# Tuning a nanobody against a Flavobacteriaceae HPt domain protein

The starting design is a nanobody that sits against a mostly helical surface of its target, an HPt domain-containing protein from Flavobacteriaceae.

Target sequence: MKEQAKLDYIDTIAGDDEVFRKKFIGILQSELPLEKAQYENNIVTGAYRAASENVHKIRHKINALGLDQSYEMAVQHESALRENDPSGHIPFMEVLDYMEYYLKTIRV

Starting nanobody: QLQLVESGGGLVQAGGSLRLSCTASGSVFVLGWFRQGPGKEREFVATIFDSTDETYYADSVKGRFTISRDNAKNTLYLQMNSLKSEDTAVYYCAAVSEEDLRTYVWGKGTRVTVSS

The predicted pose of the binder on its target:
Amino acid sequence: MKEQAKLDYIDTIAGDDEVFRKKFIGILQSELPLEKAQYENNIVTGAYRAASENVHKIRHKINALGLDQSYEMAVQHESALRENDPSGHIPFMEVLDYMEYYLKTIRV
Amino acid sequence: QLQLVESGGGLVQAGGSLRLSCTASGSVFVLGWFRQGPGKEREFVATIFDSTDETYYADSVKGRFTISRDNAKNTLYLQMNSLKSEDTAVYYCAAVSEEDLRTYVWGKGTRVTVSS
Repeated sequence: MKEQAKLDYIDTIAGDDEVFRKKFIGILQSELPLEKAQYENNIVTGAYRAASENVHKIRHKINALGLDQSYEMAVQHESALRENDPSGHIPFMEVLDYMEYYLKTIRV
Repeated sequence: QLQLVESGGGLVQAGGSLRLSCTASGSVFVLGWFRQGPGKEREFVATIFDSTDETYYADSVKGRFTISRDNAKNTLYLQMNSLKSEDTAVYYCAAVSEEDLRTYVWGKGTRVTVSS
């Protein structure tokens, strides 16, 4: 069964503050596509050290959405990229595509 | 590990002003101030989002309190003007770390007492 994103952690941080909640989610919505594009470019050009830095930043957004299994995979992919091993690229892209889709379903 | 250290608390007369400071070590997503009055639950006061510098205030402090940061983004401030006895509380600096995005990290607090 595929892991599903959730807003439980963001909701806990925001409490009853809907303006704060919308801003938090809005930042994720605006930053993820840019970080995804940077990551993809670094993979295509073989810049695996830079790609690992992209994964490092993105994994925290994975964590914010409660995707615990995908977070662990991202940590391992980050480490592999530091050793010039891009083998985790395809499954990582599947996570990014899902996150982007999920975030687009949320009205802010 | 993100660490937060507050300072600036004290005793002040109603109508007076006080400025709280908080130094943060590490990367933050959002910084803020919370407070806990005697016999009350901890409540939100003000926040600032690191990437946008956008601020948000509780209704009870709007127009009286101002949250800000220094140019180096090492220190968070809360300027408290027109203080009321209801503002008496332990004030906590709090942050959501860029490295976790799931929970607040809390300072130990600084006490503010507003006398009539």

Residues are numbered sequentially along each chain, not by an antibody scheme. The binder's F29, V30 and F49 cover a hydrophobic patch formed by target F20, F24 and I27. Nearby, binder T52, E54 and Y56 meet target D17, V19 and K23. The binder loop from V96 to Y104 reaches target Y9, I13 and the stretch from H56 to D68.

All structures, and all verdicts on whether a change helps, harms or leaves binding alone, come from computation rather than measurement. Each design makes its changes to the best design so far.

## 1. F29Y + L101M + R102Q

Binder F29 touches target F24 and I27, L101 lies against target H60, K61 and A64, and R102 bonds with target Y9, N63 and D68. What happens when they become tyrosine, methionine and glutamine?

Predicted binding is much weaker. No reliable placement emerges for the nanobody, and this design alone cannot show which change is responsible.

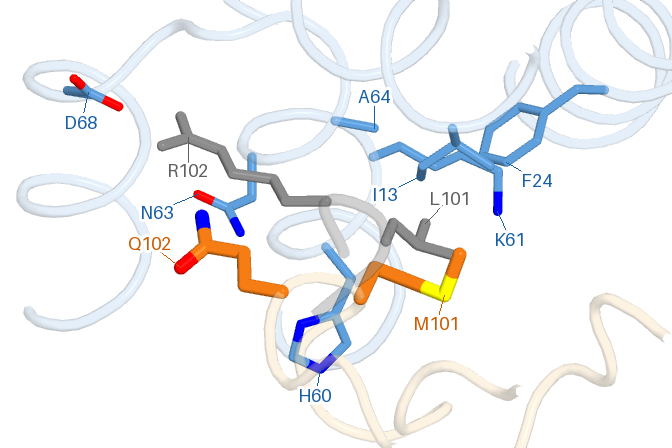
L101M and R102Q laid onto the earlier pose near target H60, K61, N63 and D68, with old side chains gray, new ones orange and target residues blue. Dashes in these pictures mark polar contacts in a single prediction; a bond that most other predictions lack is treated as absent in the text.

## 2. L101P

Can proline take over binder L101's place against target H60, K61 and A64?

The change leaves predicted binding far weaker and the pose uncertain. Proline has less reach than leucine and restricts the backbone, so it may both lose contact and distort the loop.

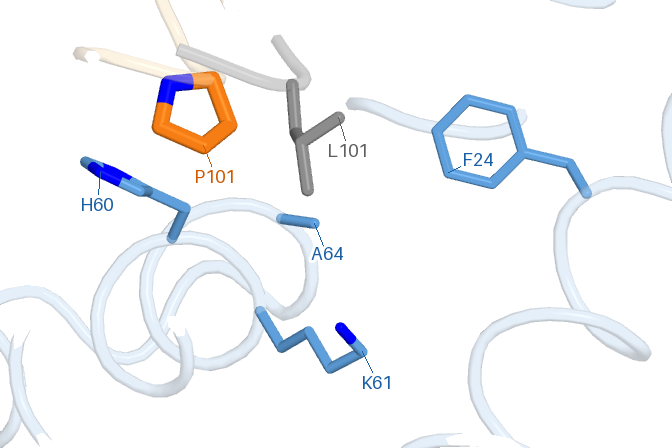
L101P overlaid on the earlier pose, beside target F24, H60, K61 and A64.

## 3. R102S

Binder R102 hydrogen-bonds to target Y9 and N63 and forms a salt bridge with target D68. How does a small, polar serine do here?

Predicted binding becomes much weaker, with no dependable pose. Serine probably lacks both the length and the positive charge needed to link these partners.

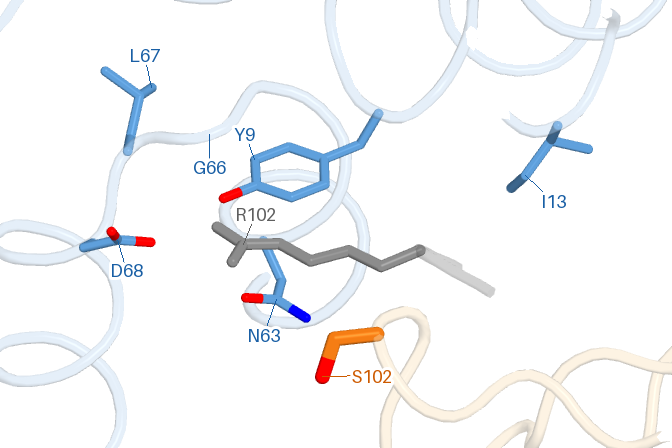
R102S overlaid on the earlier pose, near target Y9, N63 and D68.

## 4. F29M

The ring of binder F29 rests on target F24 and I27. What if a flexible, still hydrophobic methionine replaces it?

The result is far weaker predicted binding, and the complex cannot be modelled with confidence. Hydrophobicity alone seems insufficient, which suggests that the ring's shape matters.

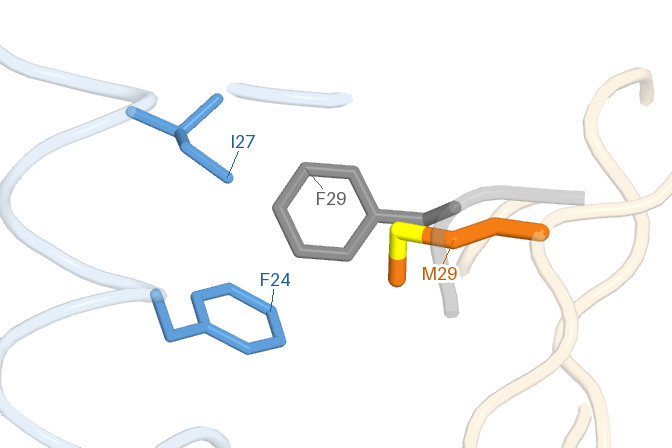
F29M overlaid on the earlier pose, with target F24 and I27.

## 5. Y56N

Binder Y56 hydrogen-bonds to target D17 and leans on both that residue and target V19. What does shrinking it to asparagine do?

Predicted binding is much stronger, and Y56N is carried forward. N56 keeps the hydrogen bond while giving up the ring's contacts. Binder T47 now meets target F20, T52 shifts from target K23 to I27, and the T55 backbone bonds to target K23, which loses its salt bridge with binder E54. The smaller residue likely lets this part of the nanobody settle more snugly against the helix.

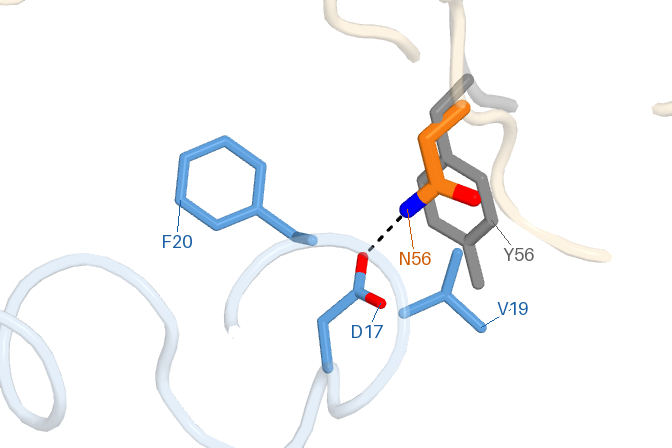
Y56N with target D17, V19 and F20.

## 6. F49D

In the best design so far, binder F49 contacts target F20, K23, F24 and I27. With that lysine nearby, how does aspartate fare?

Far weaker predicted binding follows, without a trustworthy pose. Any attraction to the lysine probably cannot repay removing a ring and placing a charge among hydrophobic side chains.

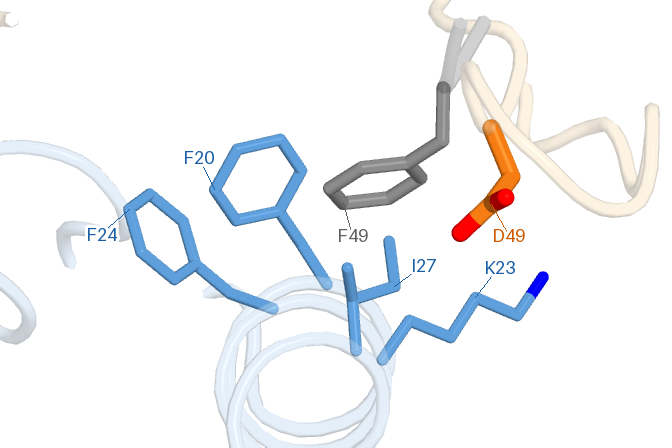
F49D overlaid on the earlier pose, among target F20, K23, F24 and I27.

## 7. Y104K

Binder Y104 sits against target I13. What comes of putting lysine there?

Predicted binding turns out much weaker. K104 still touches target I13 and even hydrogen-bonds to its backbone, while binder N56 loses its bond to target D17. A broad ring may cover isoleucine better than a thin, charged chain does.

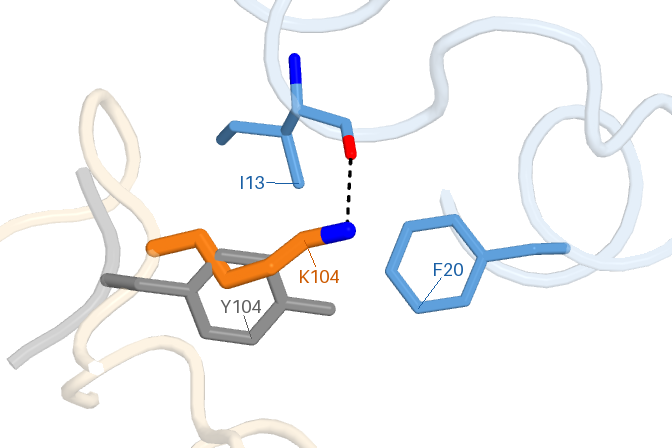
Y104K beside target I13 and F20.

## 8. V96Y

Binder V96 also touches target I13. Does a larger tyrosine suit this spot?

It makes predicted binding far weaker, and the nanobody's placement becomes doubtful. A space that fits valine plausibly has no room for the ring.

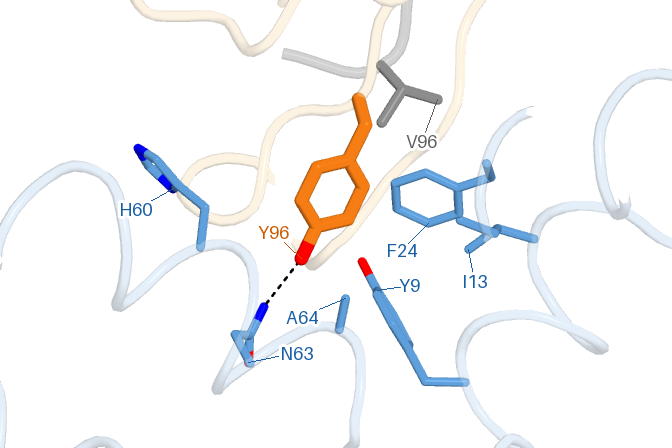
V96Y with target Y9, I13, F24, H60, N63 and A64.

## 9. L31S + E54D + D100N

Binder L31 has no lasting contact with the target, E54 lies against target K23, and D100 only grazes target N63. What do serine, aspartate and asparagine do together in these places?

Predicted binding is stronger, so all three changes stay. Each new residue has much the same contacts as the old one, while binder N56 switches its hydrogen bond from target D17 to K23. The contacts do not clearly explain the gain, and no single change can be credited.

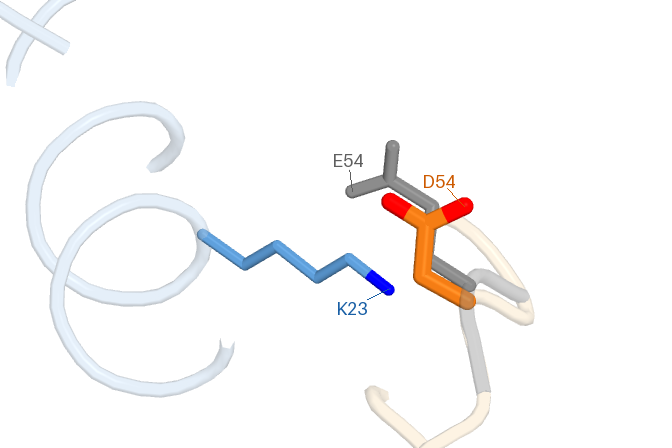
E54D next to target K23.

## 10. N56I

Binder N56 now hydrogen-bonds to target K23. Can isoleucine, similar in size but nonpolar, serve instead?

With isoleucine, predicted binding is much weaker and no pose is convincing. Its branched side chain cannot hydrogen-bond, which probably suits it poorly to a site near the charged target D17 and K23.

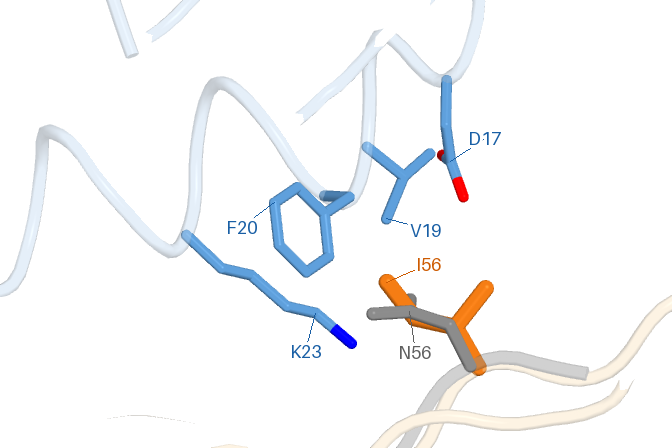
N56I overlaid on the earlier pose, near target D17, V19, F20 and K23.

## 11. F29L

By now binder F29 reaches target L28 as well as F24 and I27. How does leucine compare?

Predicted binding comes out far weaker. L29 retains target F24 and I27 but misses L28, so it appears to fill the patch less completely than phenylalanine.

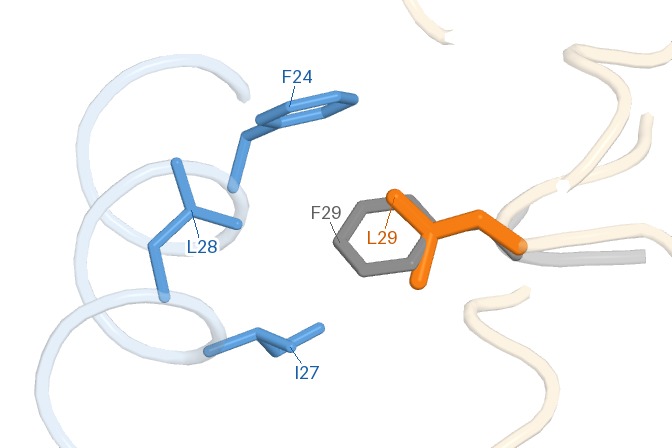
F29L with target F24, I27 and L28.

## 12. N56Y

Now that nearby residues have changed, what if binder N56, bonded to target K23, returns to tyrosine?

The return gives much weaker predicted binding. Y56 rests on target V19 and K23, and binder D54 gains a salt bridge to that lysine. However, hydrogen bonds vanish between the binder's T55 backbone and target K23, and between binder E99 and target H56. As design 5 suggested, the bulky ring may prevent a close fit.

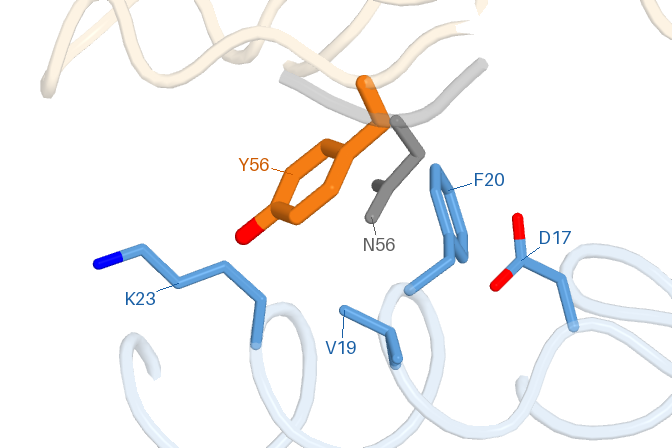
N56Y among target D17, V19, F20 and K23.

## 13. F29V + S51T + R102W

Binder F29 covers target F24, I27 and L28, S51 brushes target I27 and E31, and R102 links target Y9, N63 and D68. What follows from swapping in valine, threonine and tryptophan?

Predicted binding is far weaker, and the pose is unresolved. Losing the phenylalanine ring or the arginine's polar network could each account for this, though the effects cannot be separated here.

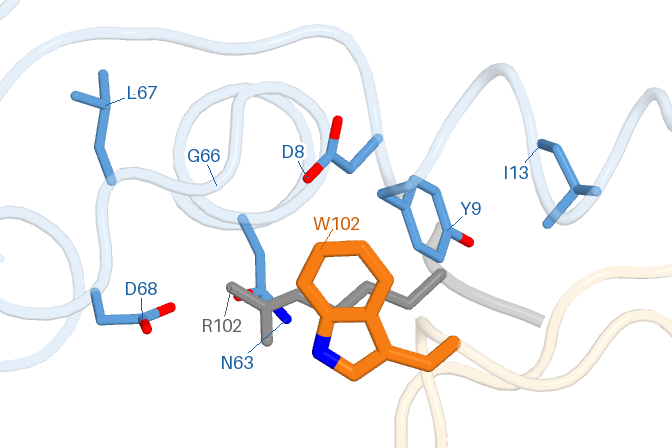
R102W near target Y9, I13, N63 and D68.

## 14. F29W

Would tryptophan, a bigger aromatic, improve on binder F29 against target F24, I27 and L28?

Much weaker predicted binding results, with no reliable arrangement of the complex. Together with methionine and leucine, this suggests a site that selects for both the size and the shape of phenylalanine.

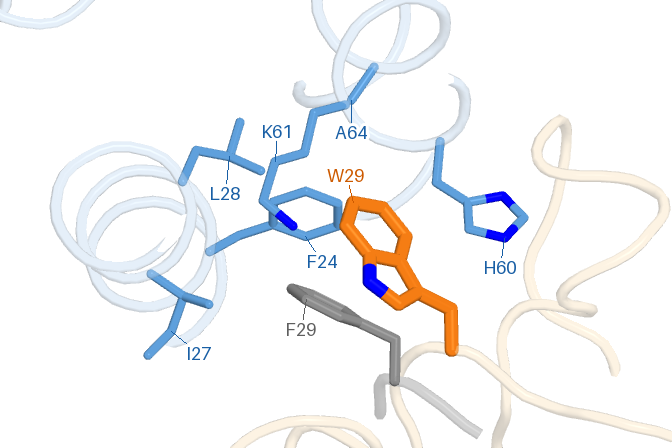
F29W with target F24, I27, L28, H60, K61 and A64.

## 15. T47Y + N56Y + T103E

Binder T47 touches target F20, N56 bonds to target K23, and T103 skims target I13. What happens with tyrosines at the first two positions and glutamate at the third?

This design's predicted binding is far weaker. Y47 keeps the contact with target F20 and bonds to its backbone, Y56 leans on target V19, and E103 finds no steady partner. Binder N100 gains a hydrogen bond to target N63, but F29 loses target L28 and the T55 backbone loses its bond to target K23. N56Y was harmful alone and may be enough to explain the result.

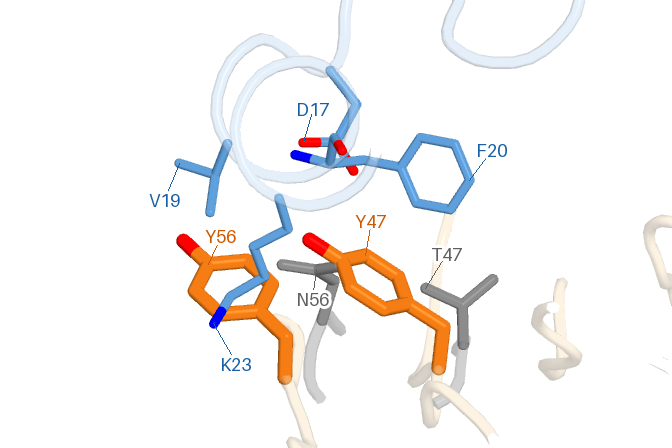
T47Y and N56Y beside target D17, V19, F20 and K23.

## 16. N100Q

Binder N100 makes only glancing contact with target N63. What does glutamine, one carbon longer, change?

Predicted binding is much weaker despite the modest change. Q100 grazes target H60 instead, and binder F29 loses contact with target L28. These contacts explain little, although a shift in the loop's shape is possible.

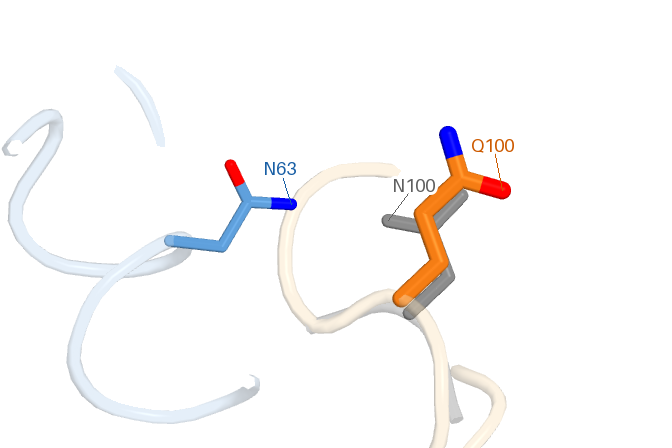
N100Q near target N63.

## 17. E98R

Binder E98 scarcely reaches target H60. What does reversing its charge with arginine do?

It yields stronger predicted binding, and the change is kept. R98 forms a salt bridge with target E31. That pairing apparently outweighs both the nearby positive charge of target K61 and the lost contact between binder L101 and target H60.

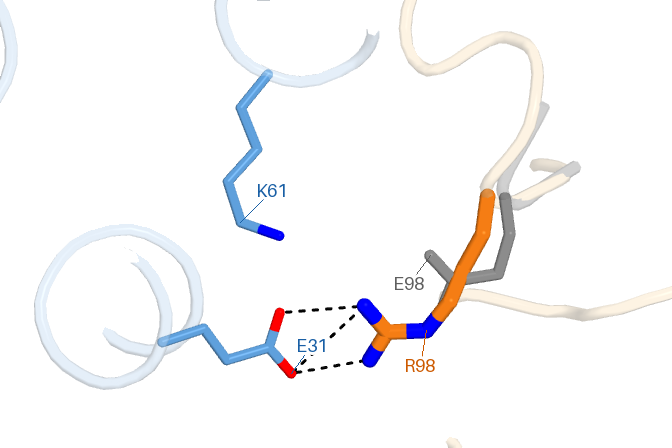
E98R with target E31 and K61.

## The best design and what the target wants

Design 17 is the best overall. It carries L31S + E54D + Y56N + E98R + D100N, its interface is modelled with confidence, and its predicted binding is much stronger than that of the starting design.

Final nanobody: QLQLVESGGGLVQAGGSLRLSCTASGSVFVSGWFRQGPGKEREFVATIFDSTDDTNYADSVKGRFTISRDNAKNTLYLQMNSLKSEDTAVYYCAAVSRENLRTYVWGKGTRVTVSS

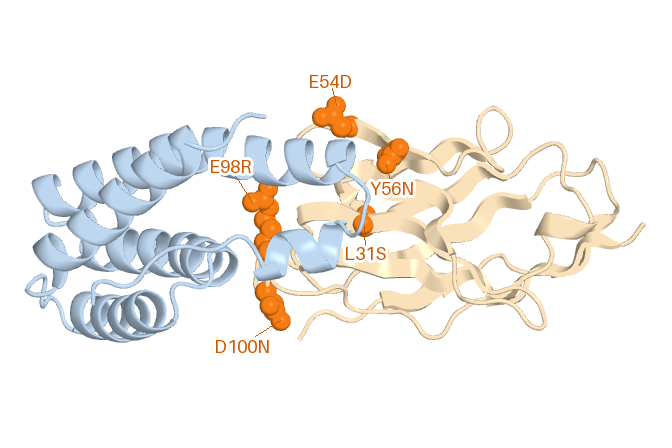
The whole final complex, with the target pale blue, the binder pale orange and side chains that differ from the start as orange spheres.

The predictions favor phenylalanines at binder positions 29 and 49, covering the hydrophobic patch of target F20, F24, I27 and L28. Against target I13, they favor the binder's compact V96 and aromatic Y104.

Around these, they favor specific polar partners. Binder position 56 does best with a small, hydrogen-bonding asparagine, which pairs with target D17 in the final design and with target K23 in some earlier ones. Binder R102 ties together target Y9, N63 and D68, and R98 pairs with target E31. Binder E99, never varied, bonds to target H56 and H60, while L101 rests on target K61 and A64.

In the binder, the predictions argue against replacing F29 or R102, putting aspartate at 49 or lysine at 104, adding bulk at 96 or 100, using a bulky or nonpolar residue at 56, and placing proline at 101. They also favor preserving the overall fit over adding a hydrogen bond at its expense.